The target is a cold-shock domain (CSD) protein from Actinomycetota, and the sequence used may be just one domain of it. The site lies mostly on its β-strands and mixes valines with arginines and many acidic residues.

Target sequence: MQGVVRSFDPDSGEGVVVRDTDRLDIVLAPDALNGSLFTSLRQGQRVNFDLDSEGRASRVRSGAEKDLGLPDQVQI

Starting antibody Fv: VH: QVQLVQSGAEVKKPGASVKVSCKAFGYTFTSHLIHWVRQAPGQGLEWVGWIVPSFGGTNYAQKFQGRVTMTRDTSISTAYMELSRLRSDDTAVYYCARPGDYFGGLYIWGQGTMVTVSS VL: DIQMTQSPSSVSASVGDRVTIACRASESIDSFLNWYQQRPGKAPQLLIYAASNLASGVPSRFSGSGSGTDFTLTINSLQPEDFATYYCQQDDVLTSTFGGGTKLEIK

Predicted structure:
């Protein structure tokens, strides 16, 4: 699913993404960036993500990497 | 029952500051953003800003930059909005609100806090 | 900042009428627009989210439409409780902006 980063705290790794379909604010899972190319996120950044079992955003990846034809290897 | 309960009415002089509180009940406070919206008497709604309660991230409407500070205390499930250097045109009802559980629109609203700024 | 323009600023109508309220964004906001109803002395109440979705508990006589810059709230068969002020709101990830409001009065 796709969304846009509303806010991210680089010190704690906490953050929120807004899902495109319903504008729901979705909290990042603690491991959301694990195995990704990202060390941080910025407000307004577009991302692809999955939901974990608690409904948090996980396996965060860039639409740009997906658009370049790379495998979804940033999806851990 | 999910609700937001705000602090009582305030009367202030120009140049003073005001701090309005918004206490959350019936849900996990850190699960949802808190927005602040104001309404001057006889006027429309004006968005002031939002806060992310879990880590304190904020963003403010451009006209309030430098005068508004939004904070929270997660131990008591309470959000705060402080507005400084008050002017007579800051007289308004100040609302806190949060999005719905399944959608982004502001679904749960506090009762509002009247702030009157007069000489 | 995105500017939101509502029209008309007020409208007089009778019970049973169909009323249409317009909202225009200064730039495309996709479908990221909400509608609110506010009765005198009360907090706003969400009617429509994401341009066209009814919020929980909202009667089906309310509908929303539009995308991009032009949006419409329609009330079919106006009821006495519908006499209120209506606001649109753009829902951006950084900031938000309300329209100026439309006051719906009994004729």
């Amino acid at each position: 699913m796709q969304g846009v980063v509303r806010s991210f705290d680089p010190d704690s790794g906490e953050g929120v993404v807004v899902r495109d379909t319903d504008r729901l604010d979705i909290v990042l899972a603690p491991d959301a960036l694990n195995g990704s190319l990202f060390t941080s996120l910025r407000q307004g950044q577009r991302v692809n993500f999955d939901l974990d079992s608690e409904g948090r955003a996980s396996r965060v990846r860039s639409g740009a990497e997906k658009d370049l034809g790379l495998p979804d290897q940033v999806q851990i | 029952q999910v609700q937001l309960v705000q602090s009582g009415a305030e009367v202030k002089k120009p140049g003073a500051s005001v701090k309005v509180s918004c206490k959350a009940f019936g849900y996990t406070f850190t699960s949802h953003l808190i927005h602040w919206v104001r309404q001057a008497p006889g006027q429309g709604l004006e968005w002031v800003g939002w806060i992310v309660p879990s880590f304190g991230g904020t963003n403010y409407a451009q006209k309030f930059q430098g005068r508004v500070t939004m904070t929270r205390d997660t131990s008591i499930s309470t959000a705060y909005m402080e507005l400084s250097r008050l002017r007579s045109d800051d007289t308004a009802v100040y609302y806190c609100a949060r999005p719905g559980d399944y959608f982004g629109g502001l679904y749960i609203w506090g009762q509002g806090t009247m702030v009157t700024v007069s000489s | 900042d995105i500017q939101m323009t509502q029209s008309p600023s007020s409208v007089s109508a009778s019970v049973g009428d169909r009323v249409t309220i317009a909202c225009r964004a200064s730039e495309s906001i996709d479908s990221f627009l909400n509608w609110y109803q506010q009765r005198p002395g009360k907090a706003p109440q969400l009617l429509i989210y994401a341009a066209s979705n009814l919020a929980s508990g909202v009667p089906s006589r309310f509908s929303g439409s539009g995308s991009g810059t032009d949006f419409t709230l329609t009330i079919n068969s106006l009821q006495p409780e519908d006499f209120a002020t209506y606001y649109c709101q753009q829902d951006d990830v950084l900031t938000s902006t309300f329209g100026g409001g439309t006051k719906l009065e009994i004729k």

Residues are numbered sequentially along each chain, not by an antibody scheme. All structures and effects described here were computed, and none was measured by experiment.

In the starting model, heavy-chain Leu33, Trp50, Val52 and Phe55 covered the target's strands around Arg6, Ser7 and Val16. Light-chain Val93 rested on target Val4 and Val18, while light-chain Phe32 and Asp91 met target Arg23. Each step mutated the parent sequence, meaning the best design up to that point, and was judged against it.

## Step 1: light-chain 32

Light-chain Phe32 to Tyr — predicted call: no difference. The Phe ring in CDR-L1 had lain against target Asp20 and Arg23. Tyr kept the Arg23 contact and hydrogen-bonded to Asp20, while heavy-chain Phe55 lost contact with target Phe8. The new bond may have done little more than replace bonds to water. The parent sequence was retained.

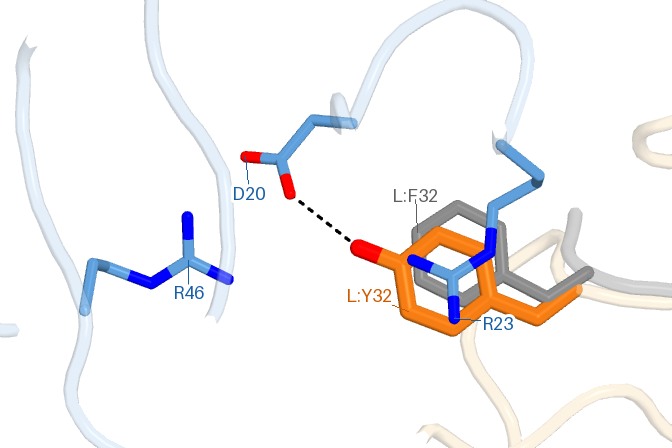
Light-chain Phe32 (gray) to Tyr (orange), with target Asp20, Arg23 and Arg46 in blue. These views use one predicted model apiece and draw its polar contacts as dashes; a bond that most other predictions lack is treated as absent in the text.

## Step 2: heavy-chain 99, light-chain 32

Heavy-chain Pro99 to Lys with light-chain Phe32 to Tyr yielded a binder predicted to grip the target more firmly than the parent sequence. The Pro in CDR-H3 had only grazed target Asp25. Lys lay against it, formed a salt bridge with it and hydrogen-bonded to the backbone of target Arg23, though it also approached the like charge of target Arg6. The Tyr contacted Arg23, and light-chain Val93 gained contact with Arg6.

Since Tyr alone had made no difference, the gain probably came from Lys pairing with the acid. Both mutations were carried forward.

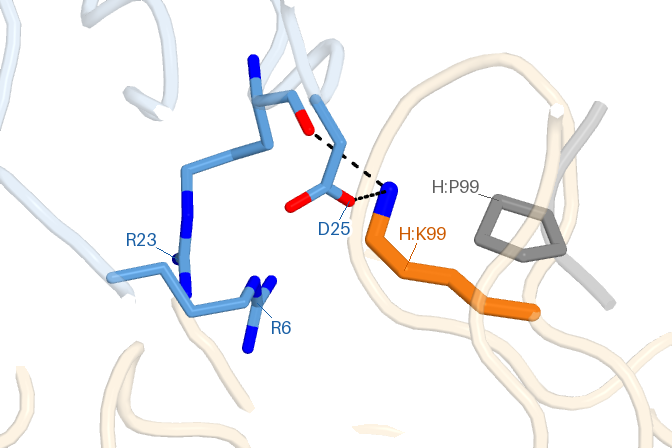
Heavy-chain Pro99 to Lys, with target Arg6, Arg23 and Asp25.

## Step 3: heavy-chain 59, light-chain 32

The mutant combining heavy-chain Asn59 to Val and light-chain Tyr32 to Trp was expected to bind far less avidly than the parent sequence. Asn had brushed target Gln43, whereas Val found no lasting partner. Trp lay against target Arg23 as Tyr had. Target Arg6 lost contact with heavy-chain Leu33 but gained a backbone hydrogen bond from light-chain Asp92. These modest shifts did not explain so large a loss, and the pair was dropped.

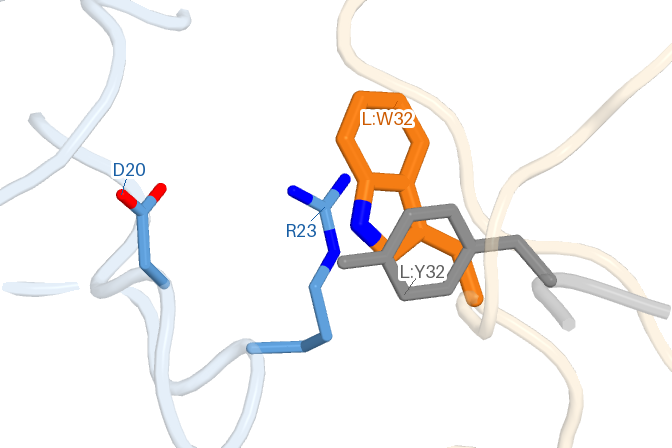
Light-chain Tyr32 to Trp, with target Asp20 and Arg23.

## Step 4: heavy-chain 59, light-chain 92

The variant with heavy-chain Asn59 to Gly and light-chain Asp92 to Leu was predicted to bind far worse. Gly gave up the faint contact with target Gln43, while Leu made a backbone hydrogen bond to target Arg23, which Asp had hardly reached. This step and the previous one both removed heavy-chain Asn59, which might help shape CDR-H2, but neither isolated it. The parent sequence stood.

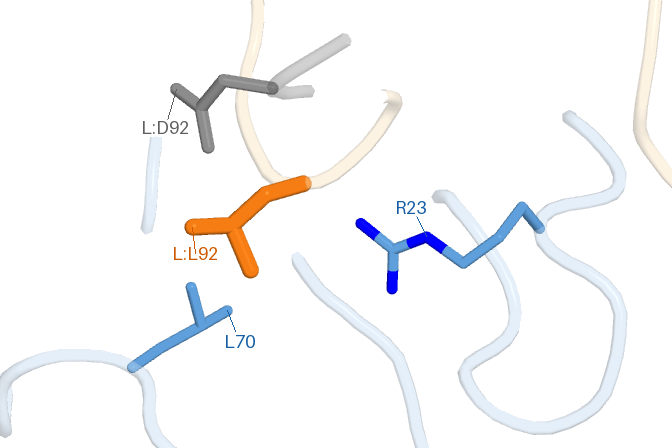
Light-chain Asp92 to Leu, with target Arg23 and Leu70.

## Step 5: heavy-chain 50 and 54

Heavy-chain Trp50 to Ser and Ser54 to Tyr — predicted call: far worse. Trp had covered target Arg6 and Ser7, and the original Ser had just skimmed target Glu14. The variant could not be placed reliably on the target, so its contacts were unknown. Losing a broad aromatic surface was a plausible cause, though the bulky Tyr may have contributed. Neither mutation was kept.

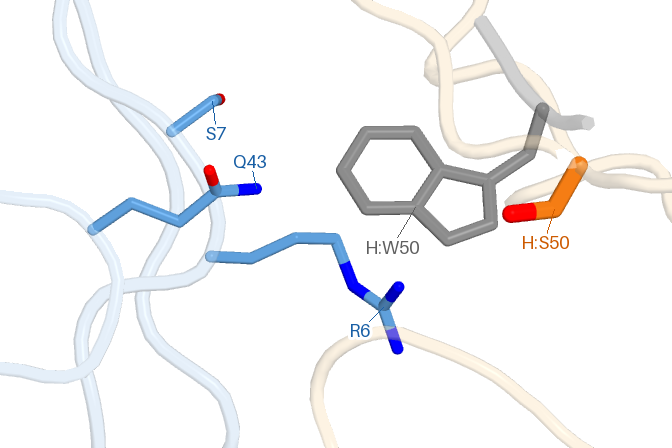
Heavy-chain Trp50 to Ser, with target Arg6, Ser7 and Gln43.

## Step 6: heavy-chain 55, light-chain 93

Heavy-chain Phe55 to Lys with light-chain Val93 to Glu gave a binder predicted to grip far less firmly. Phe had spread across target Ser7, Asp9, Glu14 and Gly15. Val had nestled among target Val4, Arg6 and Val18, with a backbone hydrogen bond to Arg6.

No dependable model of the complex emerged, and the pair was discarded. Although each new charge had an opposite charge nearby on the target, the likely lesson was that this could not make up for lost nonpolar packing at one or both positions.

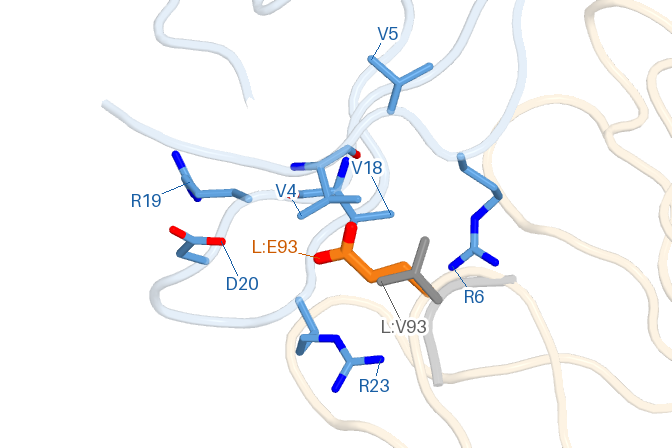
Light-chain Val93 to Glu, overlaid on the parent's pose, with target residues including Val4, Arg6 and Val18.

## Step 7: heavy-chain 101, light-chain 32

The mutant with heavy-chain Asp101 to Glu and light-chain Tyr32 to Thr was expected to bind much as the parent sequence did. Either acid only brushed target Leu24, and Thr preserved the contact Tyr had with target Arg23, suggesting that a ring was not essential there. The parent sequence was unchanged.

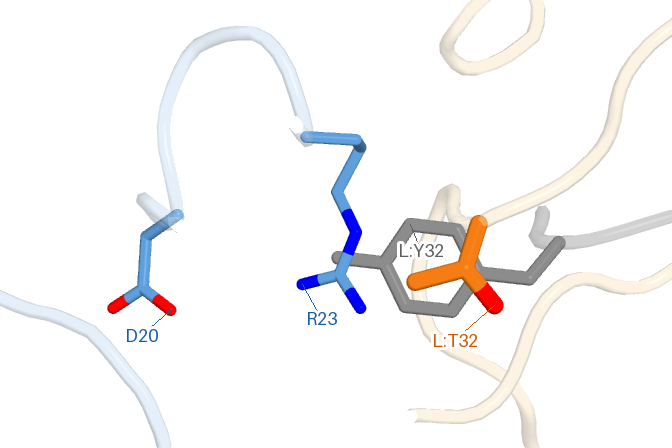
Light-chain Tyr32 to Thr, with target Asp20 and Arg23.

## Step 8: heavy-chain 57

The heavy-chain Gly57 to Thr variant bound worse in the prediction. Gly had scarcely met target Ser7. Thr settled against it, but heavy-chain Trp50 lost its own Ser7 contact, while heavy-chain Phe55 gained one with target Val16. The branched side chain may have crowded the Trp or cost CDR-H2 a backbone shape that glycine allows. Gly stayed.

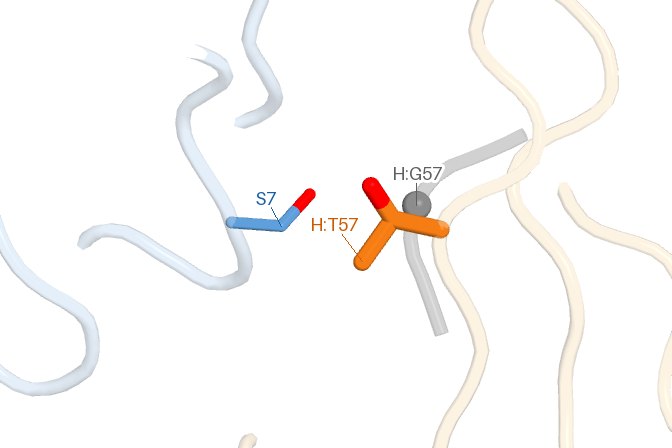
Heavy-chain Gly57 to Thr, with target Ser7.

## Step 9: heavy-chain 54, light-chain 92

Heavy-chain Ser54 to Leu and light-chain Asp92 to Tyr — computed call: far worse. The original residues had made only glancing contact with target Glu14 and Arg23, respectively, and the variant had no trustworthy placement, so contacts offered no explanation. As in step 4, a large loss accompanied removal of light-chain Asp92, whose charge may suit the nearby target arginines. The pair was rejected.

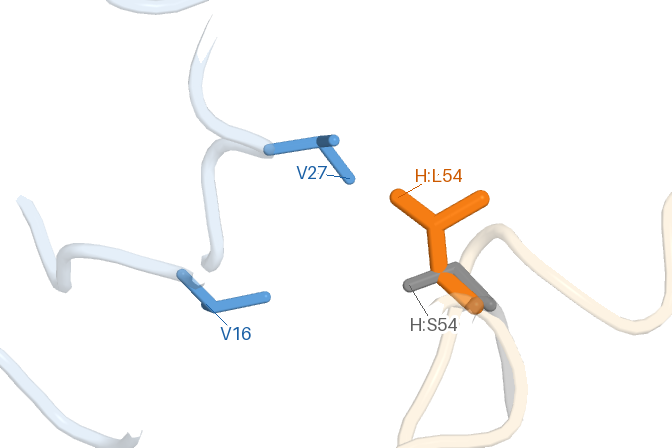
Heavy-chain Ser54 to Leu, overlaid on the parent's pose, with target Val16 and Val27.

## Step 10: heavy-chain 103, light-chain 32

Heavy-chain Phe103 to Tyr with light-chain Tyr32 to Thr yielded a binder modelled to grip about as firmly as the parent sequence. Phe had leaned on target Asp22 and Arg23 and shared a backbone-to-backbone hydrogen bond with Asp22. Its replacement only skimmed target Asp22 and Leu24, while Thr again held the Arg23 contact. The lost CDR-H3 contacts thus seemed dispensable. Neither mutation was adopted.

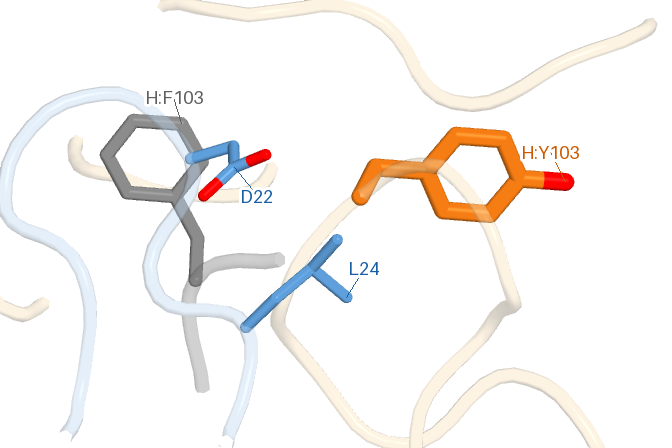
Heavy-chain Phe103 to Tyr, with the parent overlaid on the new pose beside target Asp22 and Leu24.

## Step 11: heavy-chain 102, light-chain 32

The mutant carrying heavy-chain Tyr102 to Phe and light-chain Tyr32 to His was expected to bind less avidly. The heavy-chain Tyr had rested on target Asp22 and Leu24, which Phe hardly reached. His kept the contact with target Arg23 and added a hydrogen bond to it, and light-chain Asp92 gained a backbone hydrogen bond to target Arg6. Looser CDR-H3 packing may have outweighed these bonds, but His could also have been responsible. Both were dropped.

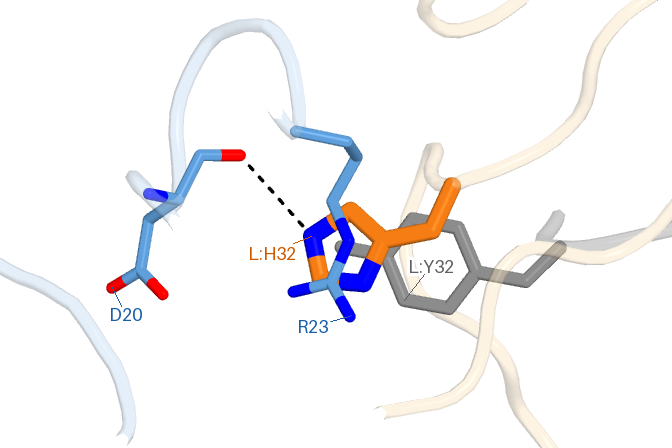
Light-chain Tyr32 to His, with target Asp20 and Arg23.

## Step 12: heavy-chain 102 and 103

The variant with heavy-chain Tyr102 to Asn and Phe103 to Pro was computed to bind worse. Asn only grazed target Asp22 and Leu24, where Tyr had sat closely. Pro just brushed Leu24, losing the contacts Phe had with target Asp22 and Arg23, including the backbone hydrogen bond. Proline lacks an amide hydrogen and restricts the backbone, so it may have reshaped the loop, although its effect was not isolated. The parent sequence remained.

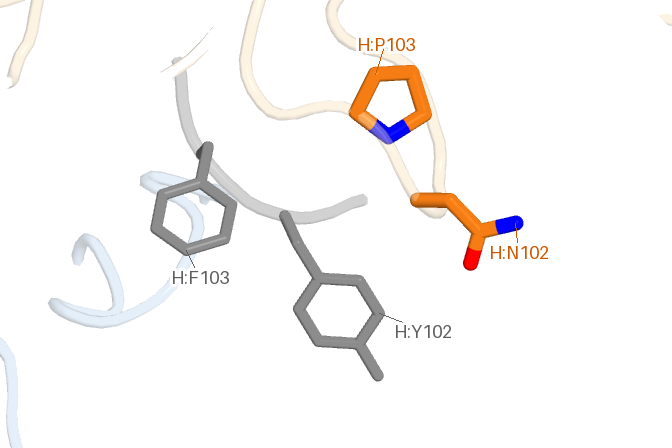
Heavy-chain Tyr102 to Asn and Phe103 to Pro, with the parent overlaid on the new pose.

## Step 13: light-chain 94

Light-chain Leu94 to Phe — predicted call: better. Leu had contacted target Arg6 and Gln43, and Phe kept only Gln43, but its CDR-L3 neighbours gained. Light-chain Asp92 formed a backbone hydrogen bond to Arg6, while light-chain Val93 reached target Val5 and switched its backbone hydrogen bond from Arg6 to Gln43. The larger ring appeared to seat the whole loop more favorably. This single mutation entered the parent sequence.

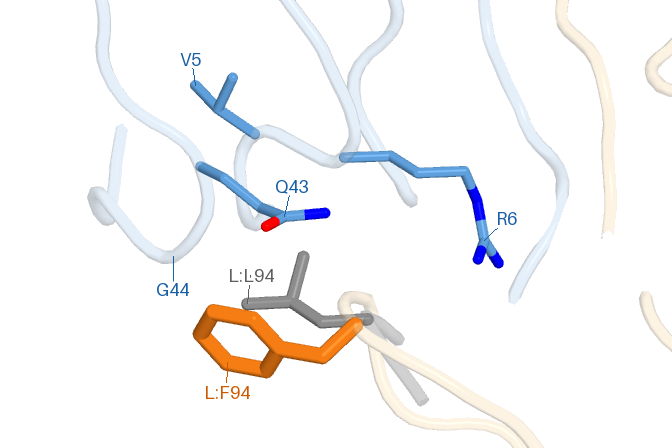
Light-chain Leu94 to Phe, with target Val5, Arg6, Gln43 and Gly44.

## Step 14: heavy-chain 54 and 102

Heavy-chain Ser54 to Leu and Tyr102 to Ser yielded a binder predicted to grip more firmly. Leu lay against target Glu14, previously only grazed, perhaps using the nonpolar stem of that side chain. In this parent the Tyr merely brushed target Asp22 and Leu24, and Ser did likewise. Light-chain Tyr32 gained a hydrogen bond to target Asp20 and light-chain Phe94 reached target Gly44, while heavy-chain Val52 left target Val16.

Both mutations were carried forward, and neither could be credited alone. The same Leu had appeared in step 9, so that loss now pointed more toward light-chain Asp92 to Tyr.

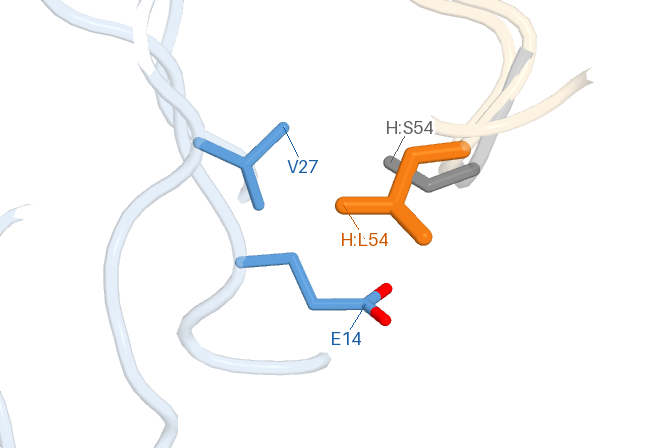
Heavy-chain Ser54 to Leu, with target Glu14 and Val27.

## Step 15: light-chain 32 and 91

The mutant with light-chain Tyr32 to Phe and Asp91 to Ser was expected to bind far less avidly. Tyr had hydrogen-bonded to target Asp20 and lain against target Arg23. Asp had formed a salt bridge with target Arg6 and a backbone hydrogen bond to Arg23. The mutant's position on the target was uncertain. Because Phe and Tyr had been interchangeable in step 1, the lost salt bridge was the likelier cause. The pair was discarded.

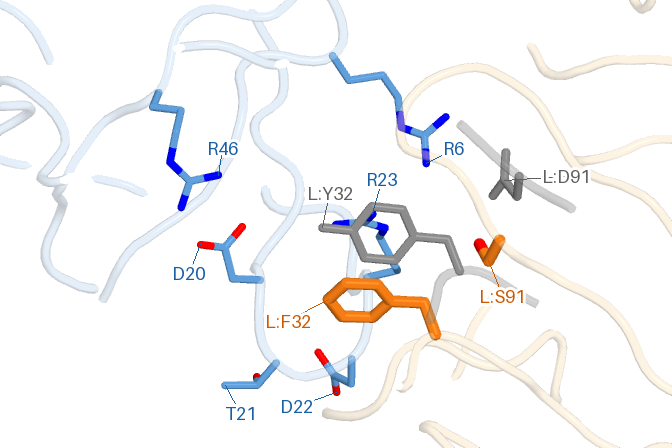
Light-chain Tyr32 to Phe and Asp91 to Ser, with target residues including Arg6, Asp20 and Arg23.

## Step 16: heavy-chain 33, light-chain 93

The variant with heavy-chain Leu33 to Arg and light-chain Val93 to Leu was predicted to bind far worse. The heavy-chain Leu had touched target Arg6, Val16 and Asp25. The Val had fitted against target Val4, Val5, Arg6 and Val18, with a backbone hydrogen bond to target Gln43. No reliable bound arrangement was found. The new Arg may have been repelled by target Arg6, or the longer Leu may have overfilled a snug space. Neither was kept.

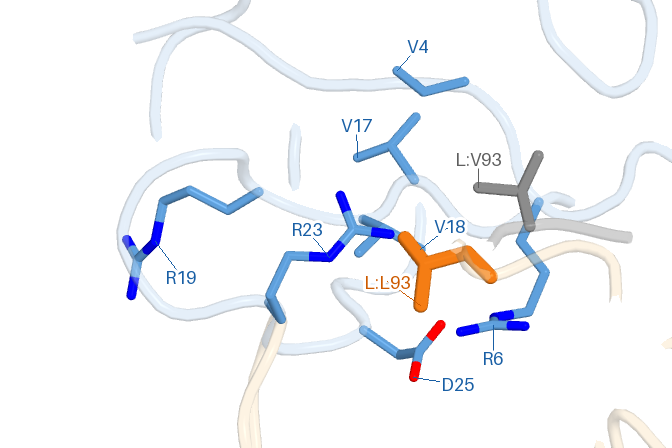
Light-chain Val93 to Leu, overlaid on the parent's pose, with target residues including Val4, Arg6 and Val18.

## Step 17: heavy-chain 30

Heavy-chain Thr30 to Arg — predicted call: no difference. Thr had made slight contact with target Val27, and Arg had no persistent partner, probably because it faced solvent at the rim of the interface. The parent sequence was retained.

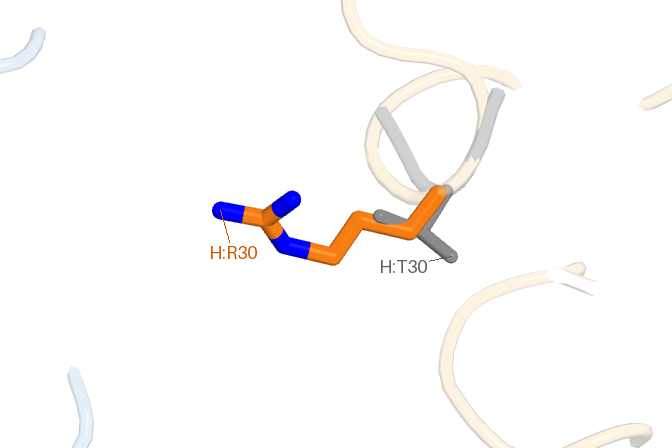
Heavy-chain Thr30 to Arg in close-up.

## What this target wants from a binder

The best design came from step 14. It carried heavy-chain Ser54 to Leu, Pro99 to Lys and Tyr102 to Ser, with light-chain Phe32 to Tyr and Leu94 to Phe. It was predicted to bind far better than the starting antibody, and its interface was modelled with confidence.

Final sequence: VH: QVQLVQSGAEVKKPGASVKVSCKAFGYTFTSHLIHWVRQAPGQGLEWVGWIVPLFGGTNYAQKFQGRVTMTRDTSISTAYMELSRLRSDDTAVYYCARKGDSFGGLYIWGQGTMVTVSS VL: DIQMTQSPSSVSASVGDRVTIACRASESIDSYLNWYQQRPGKAPQLLIYAASNLASGVPSRFSGSGSGTDFTLTINSLQPEDFATYYCQQDDVFTSTFGGGTKLEIK

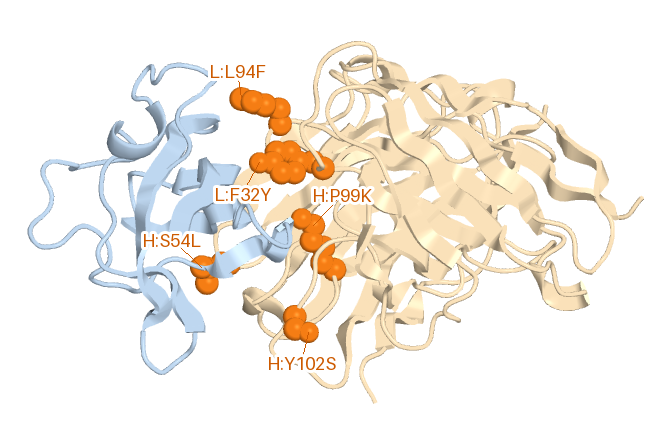
The final complex, with the target in pale blue, the binder in pale orange and the side chains that differ from the start as orange spheres.

The predictions favored specific charge pairs: Lys at heavy-chain 99 for target Asp25, and Asp at light-chain 91 for target Arg6. Around these they favored nonpolar cover for the strands, supplied by heavy-chain Leu33, Trp50 and Phe55 and a compact Val at light-chain 93. Phe was preferred to Leu at light-chain 94, beside target Gln43 and Gly44. Heavy-chain Leu54, against target Glu14, was favored together with heavy-chain Ser102, and heavy-chain Gly104 held target Asp22 through its backbone. Light-chain 32 was more permissive, with Phe, Tyr or Thr each able to meet target Arg23.

The predictions argued against replacing heavy-chain Gly57 with Thr. On the weaker evidence of paired mutations, they also disfavored putting charges at heavy-chain 33 or 55 or light-chain 93, shrinking heavy-chain Trp50, and replacing heavy-chain Asn59 or light-chain Asp91 or Asp92. An added hydrogen bond or contact did not by itself ensure better predicted binding.